# A minibinder against geranylgeranylglyceryl phosphate synthase

Target, the enzyme from Methanospirillum hungatei JF-1: MHTKWKTWAHVTKLDPDKHLTEDEIAEIATSGTDALILSGTLNITKDNMSQLRDQVKEYGLPLVVEPAGPESVIFHGIDLLYVASVMNTSDARWIVGKHRDWAMNPDIVWEKVIPEAYIVLNPNSAVGRVTGADCGISAEEVAAYASIADHYFKFPIVYIEYSGMYGNPDIVKRAGEAIDHAVLYYGGGIDSAEKAAEMAKYADTIVVGNAVYEKGVKTLLETVQAVQ

Starting binder: MTDEEREEKIRQLERRLAELQAELARVEPIADGGDPAAQAEAKRLEKAVRNTQEMIVLLRKWF

In silico complex, binder last:
Amino acid sequence: MHTKWKTWAHVTKLDPDKHLTEDEIAEIATSGTDALILSGTLNITKDNMSQLRDQVKEYGLPLVVEPAGPESVIFHGIDLLYVASVMNTSDARWIVGKHRDWAMNPDIVWEKVIPEAYIVLNPNSAVGRVTGADCGISAEEVAAYASIADHYFKFPIVYIEYSGMYGNPDIVKRAGEAIDHAVLYYGGGIDSAEKAAEMAKYADTIVVGNAVYEKGVKTLLETVQAVQ
Amino acid sequence: MTDEEREEKIRQLERRLAELQAELARVEPIADGGDPAAQAEAKRLEKAVRNTQEMIVLLRKWF
């Protein structure tokens, strides 16, 4: 697994607090998506994270956990833990402060941890509001944050985060042009083959989440096919 | 943000959450009766409730 994740084109984000049938899980896991990201904010515990892990593990896909906080962190039976730092905020707590508090815990399996440089661009999202992210920045400013994340901080992932909103492809394109080593992730509002294909032109990895629950597994399959 | 500023923000969000939940409770019977404007309003309020709940979680419990 060490560097195989850098080649993923399409990943599917699943919420431990939302229900999927066994048939839906089977269809998602055999869709051609490259990995599953287990992630959520509300009512997430180690127990329901572990339950979702156990429901999907037989399919042999790479499993990533992207926790909102320590209570949802598991290491056993997963391949990677993605942990975000927000770049476009003036509040150091969301860049490194909460991470320092977490690092006082001796049980961290650091070889599984992959840091994400989040550039948060949806002003109406919970993460945008809580972190005070400057979501109104220009494409040039996004590219500058991406460049600093890649060239200076050496983040392995730069993640353009639009949450449930479909973002501006030119912003994603400009971010990609500004980085050389980081993998460029895009997440937000991909709910059709057309949107998946459009963002896949500019991002290395697209993340599809809400569409699974809002539009169903058929829509997910269409987004996978669109980026093949 | 200081601990005191963070706790005050959480209290503000908790008050806002209670207001949103009360308004949703008033709108839901009308939306259940089939009124399209009330259905749209209920959907908007549900999203605002979830967003406010998420903000409280992130302020209280993130790392």

The binder's second helix lies against target Thr41, Leu42 and a helical stretch from Ala126 to Val130, largely nonpolar apart from Arg129. At the binder's C-terminus, Trp62 sits against target Ala68 and Trp94, and Phe63 against target Pro67, Val83 and Trp102. The binder's N-terminus meets target Arg93. All structures and outcomes here come from computed assessments of the interface, with no affinity measured.

## Asn51Tyr, Leu58Tyr and Phe63Ile

This mutant ranks worse than the start. It cannot be placed reliably on the target, so the cause is unclear. Tyrosine may be too bulky where binder Leu58 meets target Val127 and Val130, and isoleucine may fill the terminal ring's site poorly.

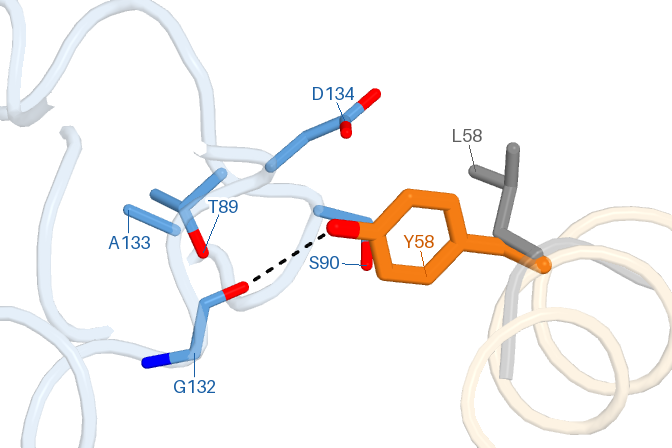
Leu58Tyr, with the old binder laid onto the new pose near target Thr89, Ser90 and Asp134; the old side chain is gray, the new orange and the target's residues blue. Dashes in these pictures mark polar contacts in a single prediction; the text counts only contacts that most of the models share.

## Asn51Gln and Met55Glu

Together, these changes are expected to enhance affinity, and the mutant becomes the incumbent, the design on which further changes are made. Binder Gln51 keeps the hydrogen bond to the backbone of target Asn124 and adds contact with Ala126. Binder Glu55 retains methionine's packing partners and forms a salt bridge with target Arg129, a plausible source of the gain.

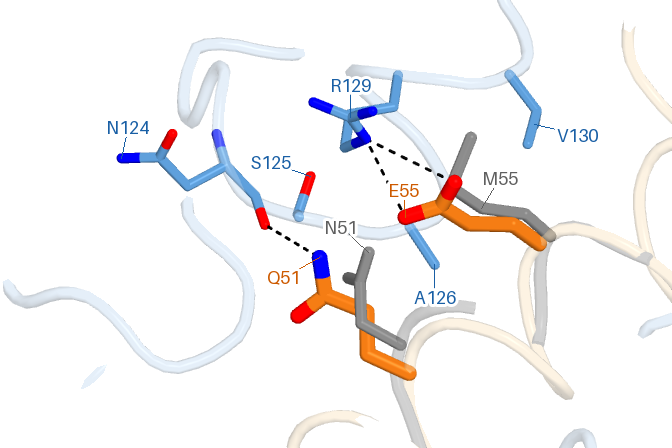
Met55Glu and Asn51Gln beside target Asn124, Ala126 and Arg129.

## Arg6Val, Glu55Met and Val57Thr

Predicted binding is reduced. The changes remove the acid paired with target Arg129 and put a hydroxyl on the side chain facing target Thr41, but no dependable pose emerges to show what matters.

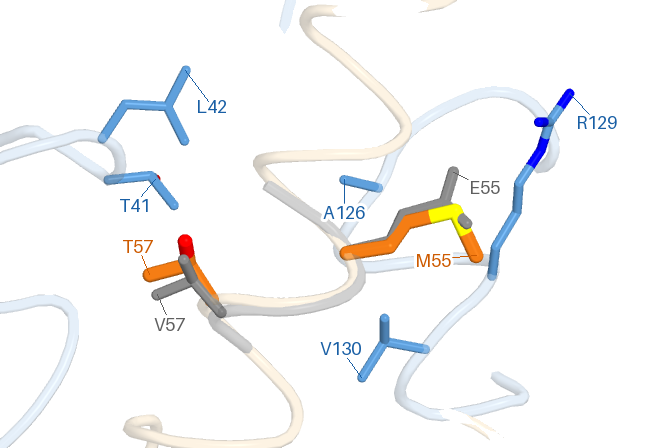
Glu55Met and Val57Thr with target Thr41, Leu42 and Arg129.

## Met1Trp, Lys61Trp and Phe63Val

The combination ranks worse than the incumbent. Binder Trp61 gains packing and a hydrogen bond to target Glu71, but Trp1 only grazes the target. Binder Val63 gives up the pocket lined by target Pro67, Val83 and Trp102, a loss that may outweigh the new contacts.

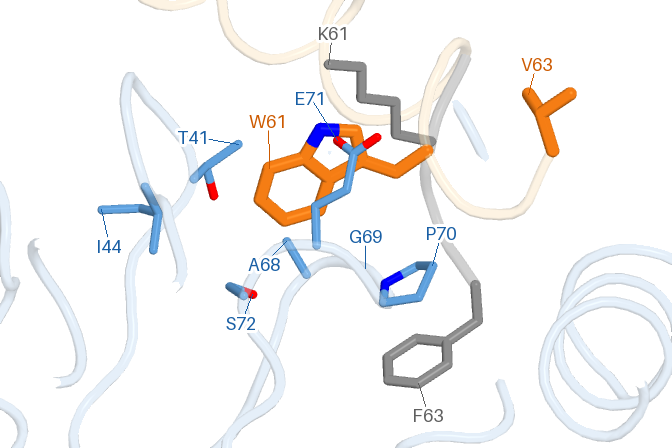
Lys61Trp and Phe63Val with target Ala68, Pro70 and Glu71.

## Arg6Val, Gln51Thr and Lys61Asn

Predicted binding is greatly improved, and all three changes carry forward. Binder Val6 rests against target Arg93 where arginine brought a like charge, and binder Asp3 now forms a salt bridge there. Relief of repulsion is a likely contributor, though it is not isolated. Binder Thr51 drops the hydrogen bond to target Asn124 but still touches Ala126, while binder Asn61 stays against target Glu71.

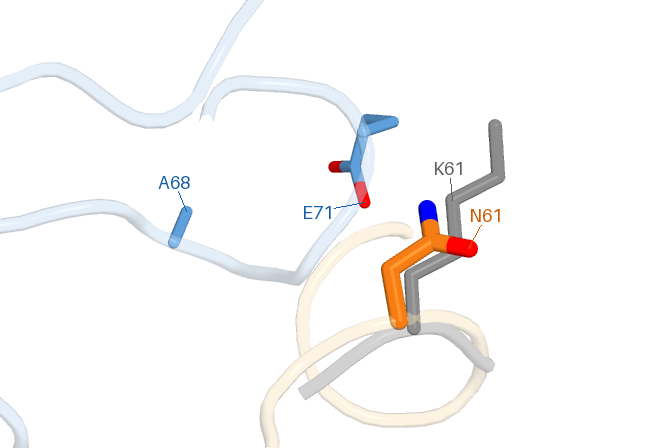
Lys61Asn near target Ala68 and Glu71.

## Met1Tyr and Leu59Phe

This pair is expected to reduce affinity. Both positions keep their partners, with binder Phe59 against target Trp94 and Val130. Elsewhere, binder Asp3 loses its salt bridge and Thr51 its packing, suggesting that the larger rings shift the binder.

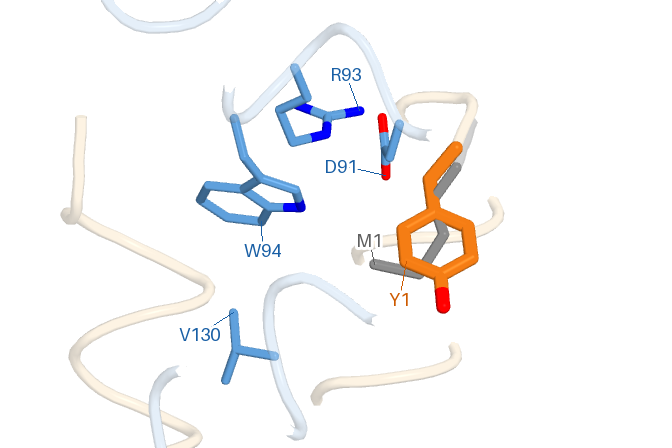
Met1Tyr near target Asp91, Arg93 and Trp94.

## Lys9Met, Arg16Glu and Trp62Gly

Predicted binding is essentially unchanged, and the incumbent stays. Binder Gly62 loses tryptophan's broad packing against target Ala84, Val86, Trp94 and Tyr118, while Arg16Glu removes a positive charge near target Arg129. That relief and new backbone hydrogen bonds to target Lys98 may compensate, but the contacts do not fully explain the tolerance.

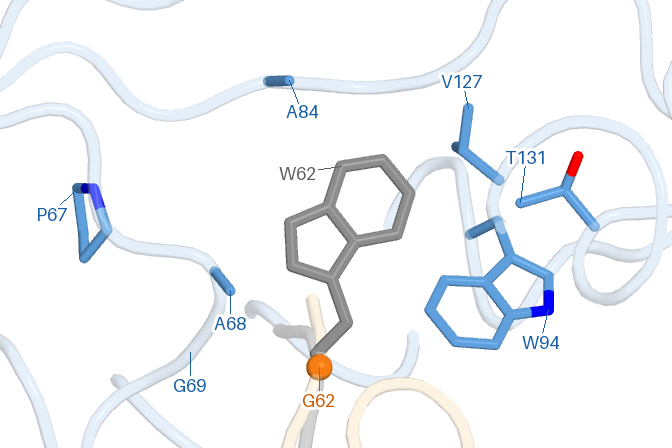
Trp62Gly among target Ala68, Ala84, Trp94 and Val127.

## Val6Asp, Thr51Glu and Phe63Arg

This mutant ranks far worse. Its position on the target is uncertain. Burying arginine in the largely nonpolar pocket that holds binder Phe63 would probably be costly, although either new acid could also contribute.

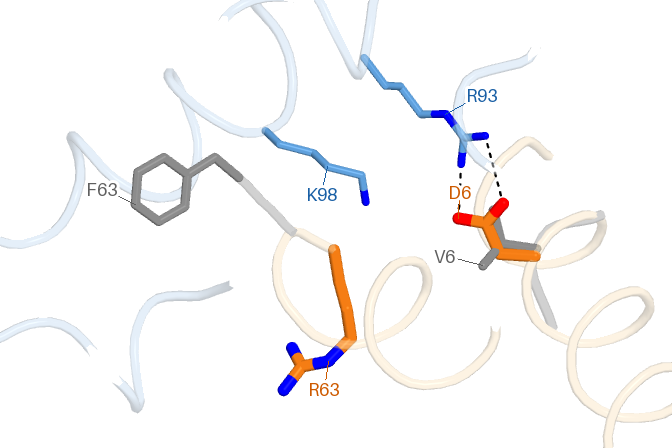
Phe63Arg and Val6Asp near target Arg93 and Lys98, with the old binder laid onto the new pose.

## Glu55Phe

On its own, Glu55Phe is expected to reduce affinity sharply. No reliable complex is modelled. Phenylalanine cannot form the salt bridge to target Arg129, and its rigid ring may fit less easily beside target Ala126 and Val130 than flexible glutamate or methionine.

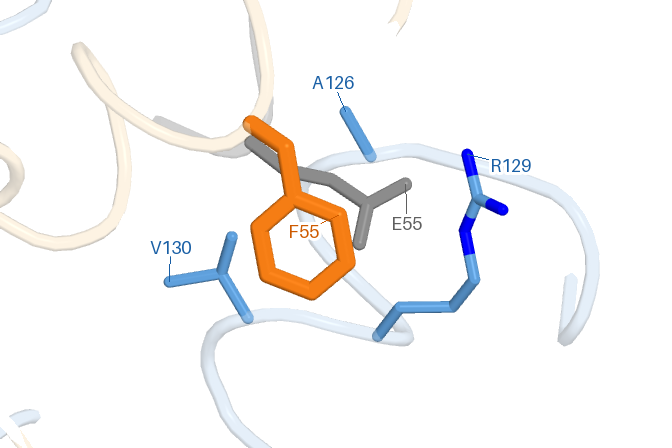
Glu55Phe with target Ala126, Arg129 and Val130.

## Met1Lys and Leu59Phe

With these two changes, predicted binding is reduced. Binder Lys1 loses the backbone hydrogen bonds to target Asp91 and Arg93, and binder Asp3 loses its salt bridge. Charge repulsion is plausible, but binder Phe59, despite keeping its packing, may share the blame.

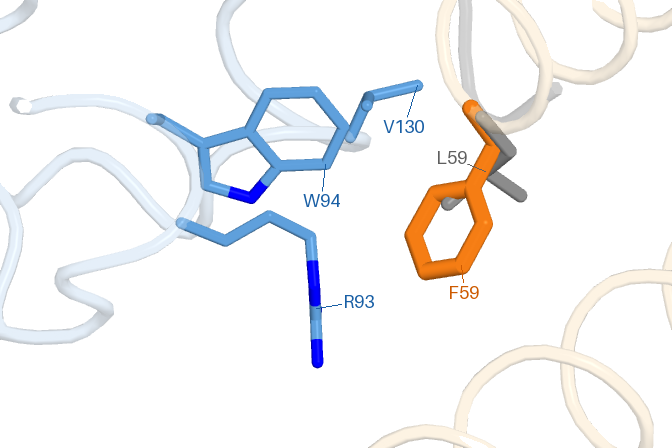
Leu59Phe beside target Arg93, Trp94 and Val130.

## Thr51Ile and Leu59Val

The double mutant ranks worse. Binder Ile51 still touches target Ala126, whereas the shorter binder Val59 keeps target Val130 but no longer reaches Trp94. The binder's N-terminal polar links to target Arg93 also disappear, so the cost may be spread over both regions.

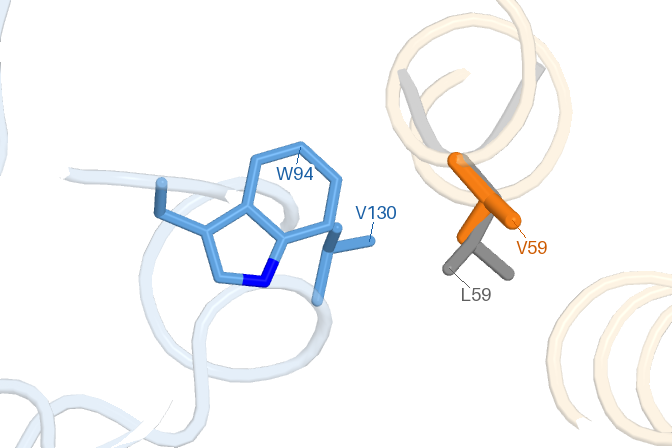
Leu59Val with target Trp94 and Val130.

## Thr2Glu and Leu59Arg

Predicted binding is strongly reduced. Binder Glu2 takes over the salt bridge to target Arg93 but sits near the like-charged target Asp91. Binder Arg59 leaves target Trp94 and hydrogen-bonds to the backbone of Arg129, probably a poor exchange for nonpolar packing.

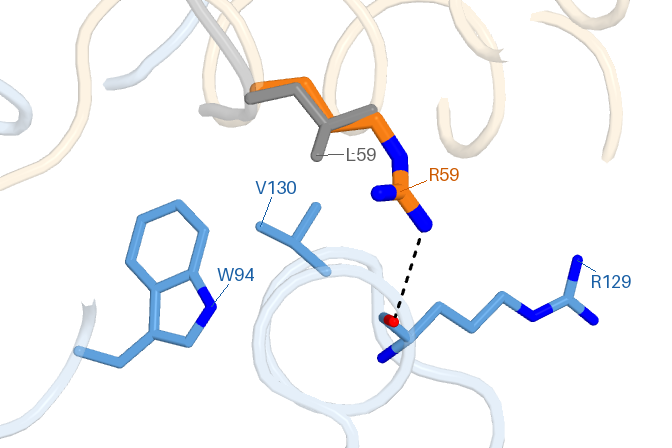
Leu59Arg near target Trp94, Arg129 and Val130.

## Asp3Ser and Leu58Ile

These changes are expected to reduce affinity. Binder Ser3 cannot keep the salt bridge to target Arg93. Binder Ile58 trades target Thr41 for Trp94, which binder Leu59 stops touching. Either the lost charge or isoleucine's different branching could be responsible.

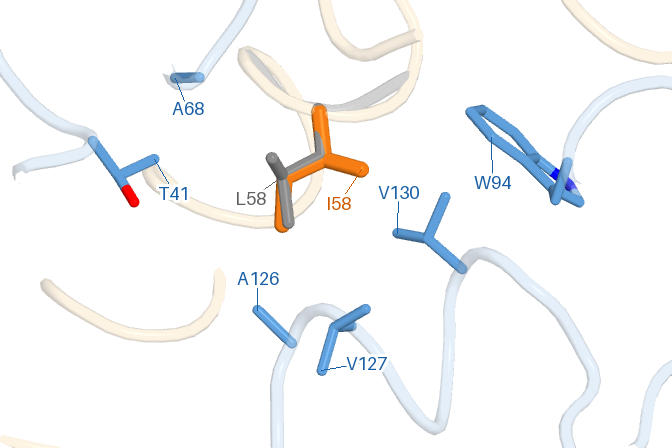
Leu58Ile among target Thr41, Trp94, Val127 and Val130.

## Val6Glu and Phe63Trp

The mutant ranks about level with the incumbent and is not kept. Binder Glu6 forms salt bridges with target Arg93 and Lys98, and binder Trp63 fills the terminal pocket as far as target Leu81. Lost backbone hydrogen bonds from binder Met1 and Trp62 may offset these additions.

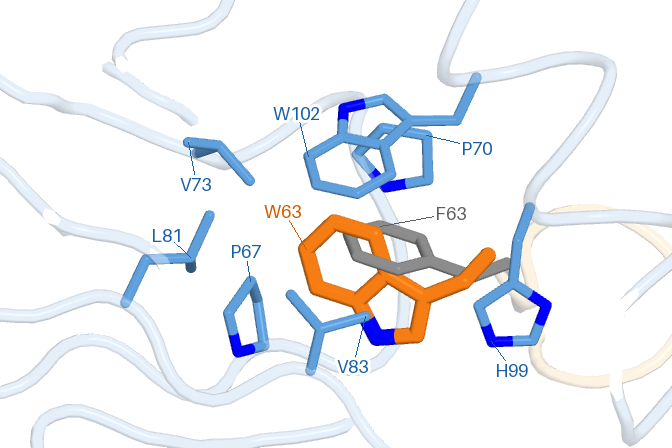
Phe63Trp among target Pro67, Leu81, His99 and Trp102.

## Ala48Glu and Glu55Met

Predicted binding is improved, making this mutant the incumbent. Binder Glu48 reaches target Arg129 from a position that had no steady contact, while binder Met55 keeps the packing against target Ala126, Arg129 and Val130. The pair appears to divide the work, moving the salt bridge two helical turns away and covering the patch with a nonpolar chain.

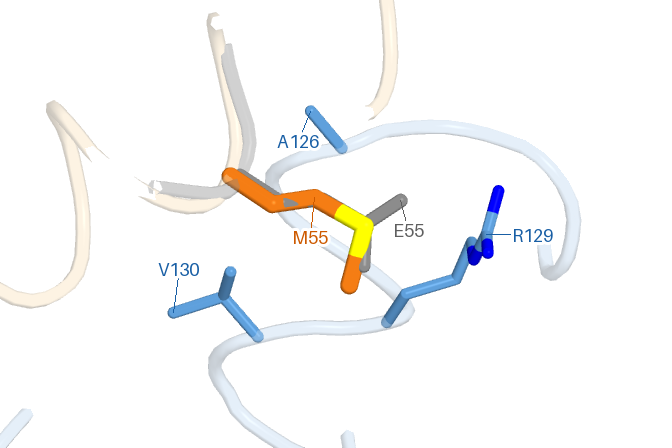
Glu55Met beside target Ala126, Arg129 and Val130.

## Val57Thr

Val57Thr alone ranks worse. Threonine still touches target Thr41, but binder Glu48 loses its salt bridge and binder Trp62 its backbone hydrogen bond to target Ala68. Since the two side chains are similar in shape, added polarity may be what unsettles the helix.

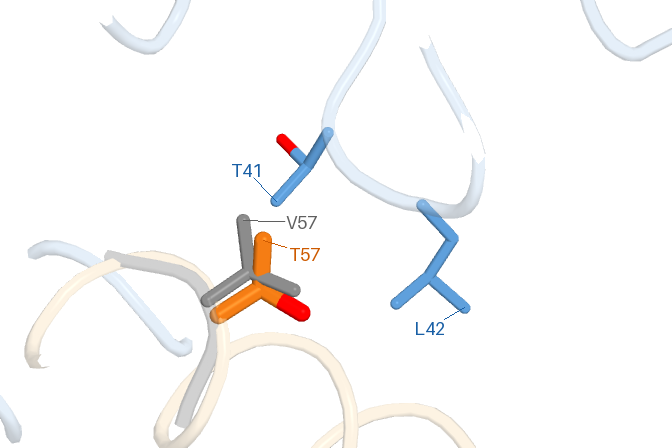
Val57Thr next to target Thr41 and Leu42.

## Arg16Glu

Arg16Glu ranks slightly better and is carried forward. Neither side chain at this first-helix position makes a steady contact with the target, so contacts do not explain the gain. A more negative binder may suit the site's basic residues at long range.

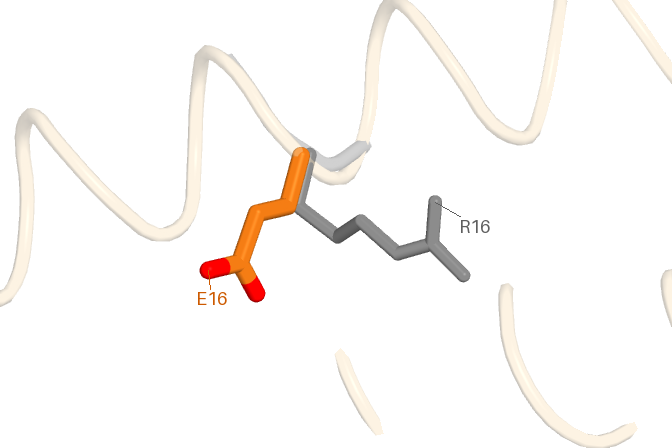
Arg16Glu, with no target residue close enough to be drawn.

## Phe63His

This single change is expected to reduce affinity greatly. Binder His63 leaves the pocket and only brushes target Arg93 and Lys98, while binder Met1, Asp3 and Val6 lose contacts. The smaller, more polar ring seems unable to anchor the C-terminus as phenylalanine or tryptophan does.

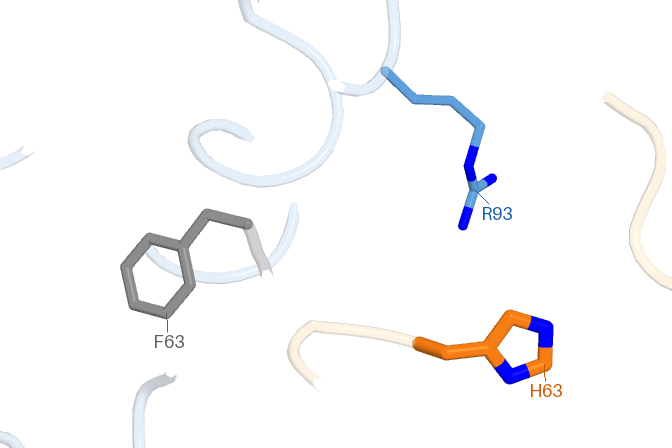
Phe63His near target Arg93, with the old binder laid onto the new pose.

## Val6Arg and Trp62Phe

The pair ranks far worse. Binder Arg6 brings positive charge close to target Arg93 and Lys98, and binder Asp3 loses its salt bridge. Binder Phe62 retains packing only with target Ala68 and Trp94. Both changes may cost something, though the earlier tolerance of glycine cautions against blaming the smaller ring alone.

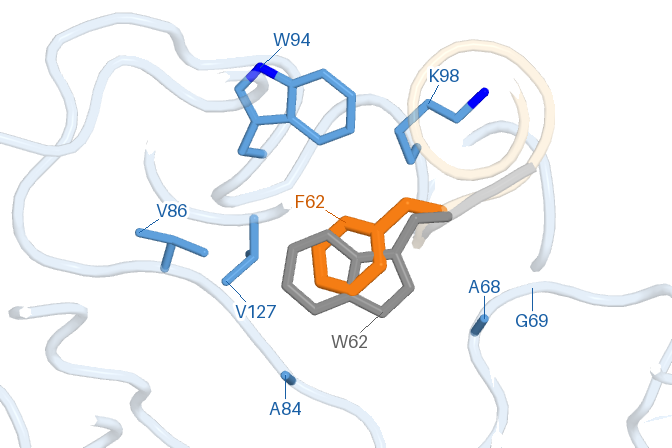
Trp62Phe among target Ala68, Ala84, Val86 and Trp94.

## The final design

The best design carries Arg6Val, Arg16Glu, Ala48Glu, Asn51Thr and Lys61Asn, with methionine restored at position 55. It ranks far better than the start, and its predicted interface is moderately confident.

Final binder: MTDEEVEEKIRQLERELAELQAELARVEPIADGGDPAAQAEAKRLEKEVRTTQEMIVLLRNWF

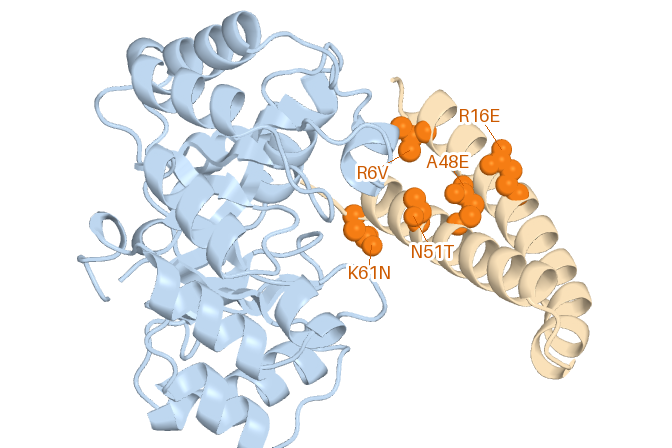
The final complex, with the target pale blue, the binder pale orange and side chains that differ from the start as orange spheres.

## What this target wants

The predictions favor a large hydrophobic aromatic at binder position 63, in the pocket formed by target Pro67, Val83, His99 and Trp102. Phenylalanine serves and tryptophan appears tolerated; histidine is costly alone, and mutants carrying isoleucine, valine or arginine all rank worse. Binder Trp62 packs broadly, but is not shown to be essential.

Along the binder's second helix, they favor medium-sized nonpolar side chains: Met55, Val57, Leu58 and Leu59, facing target Thr41, Trp94, Ala126 and Val130. Phenylalanine at 55 and threonine at 57 are best avoided. Every replacement at 58 or 59 also ranks worse, though always alongside other changes.

Around this core, the predictions favor acids that meet the target's arginines: binder Asp3 for target Arg93, and binder Glu48 for target Arg129. Binder position 6 accepts valine or, apparently, glutamate, while positive charge near either arginine appears unfavorable.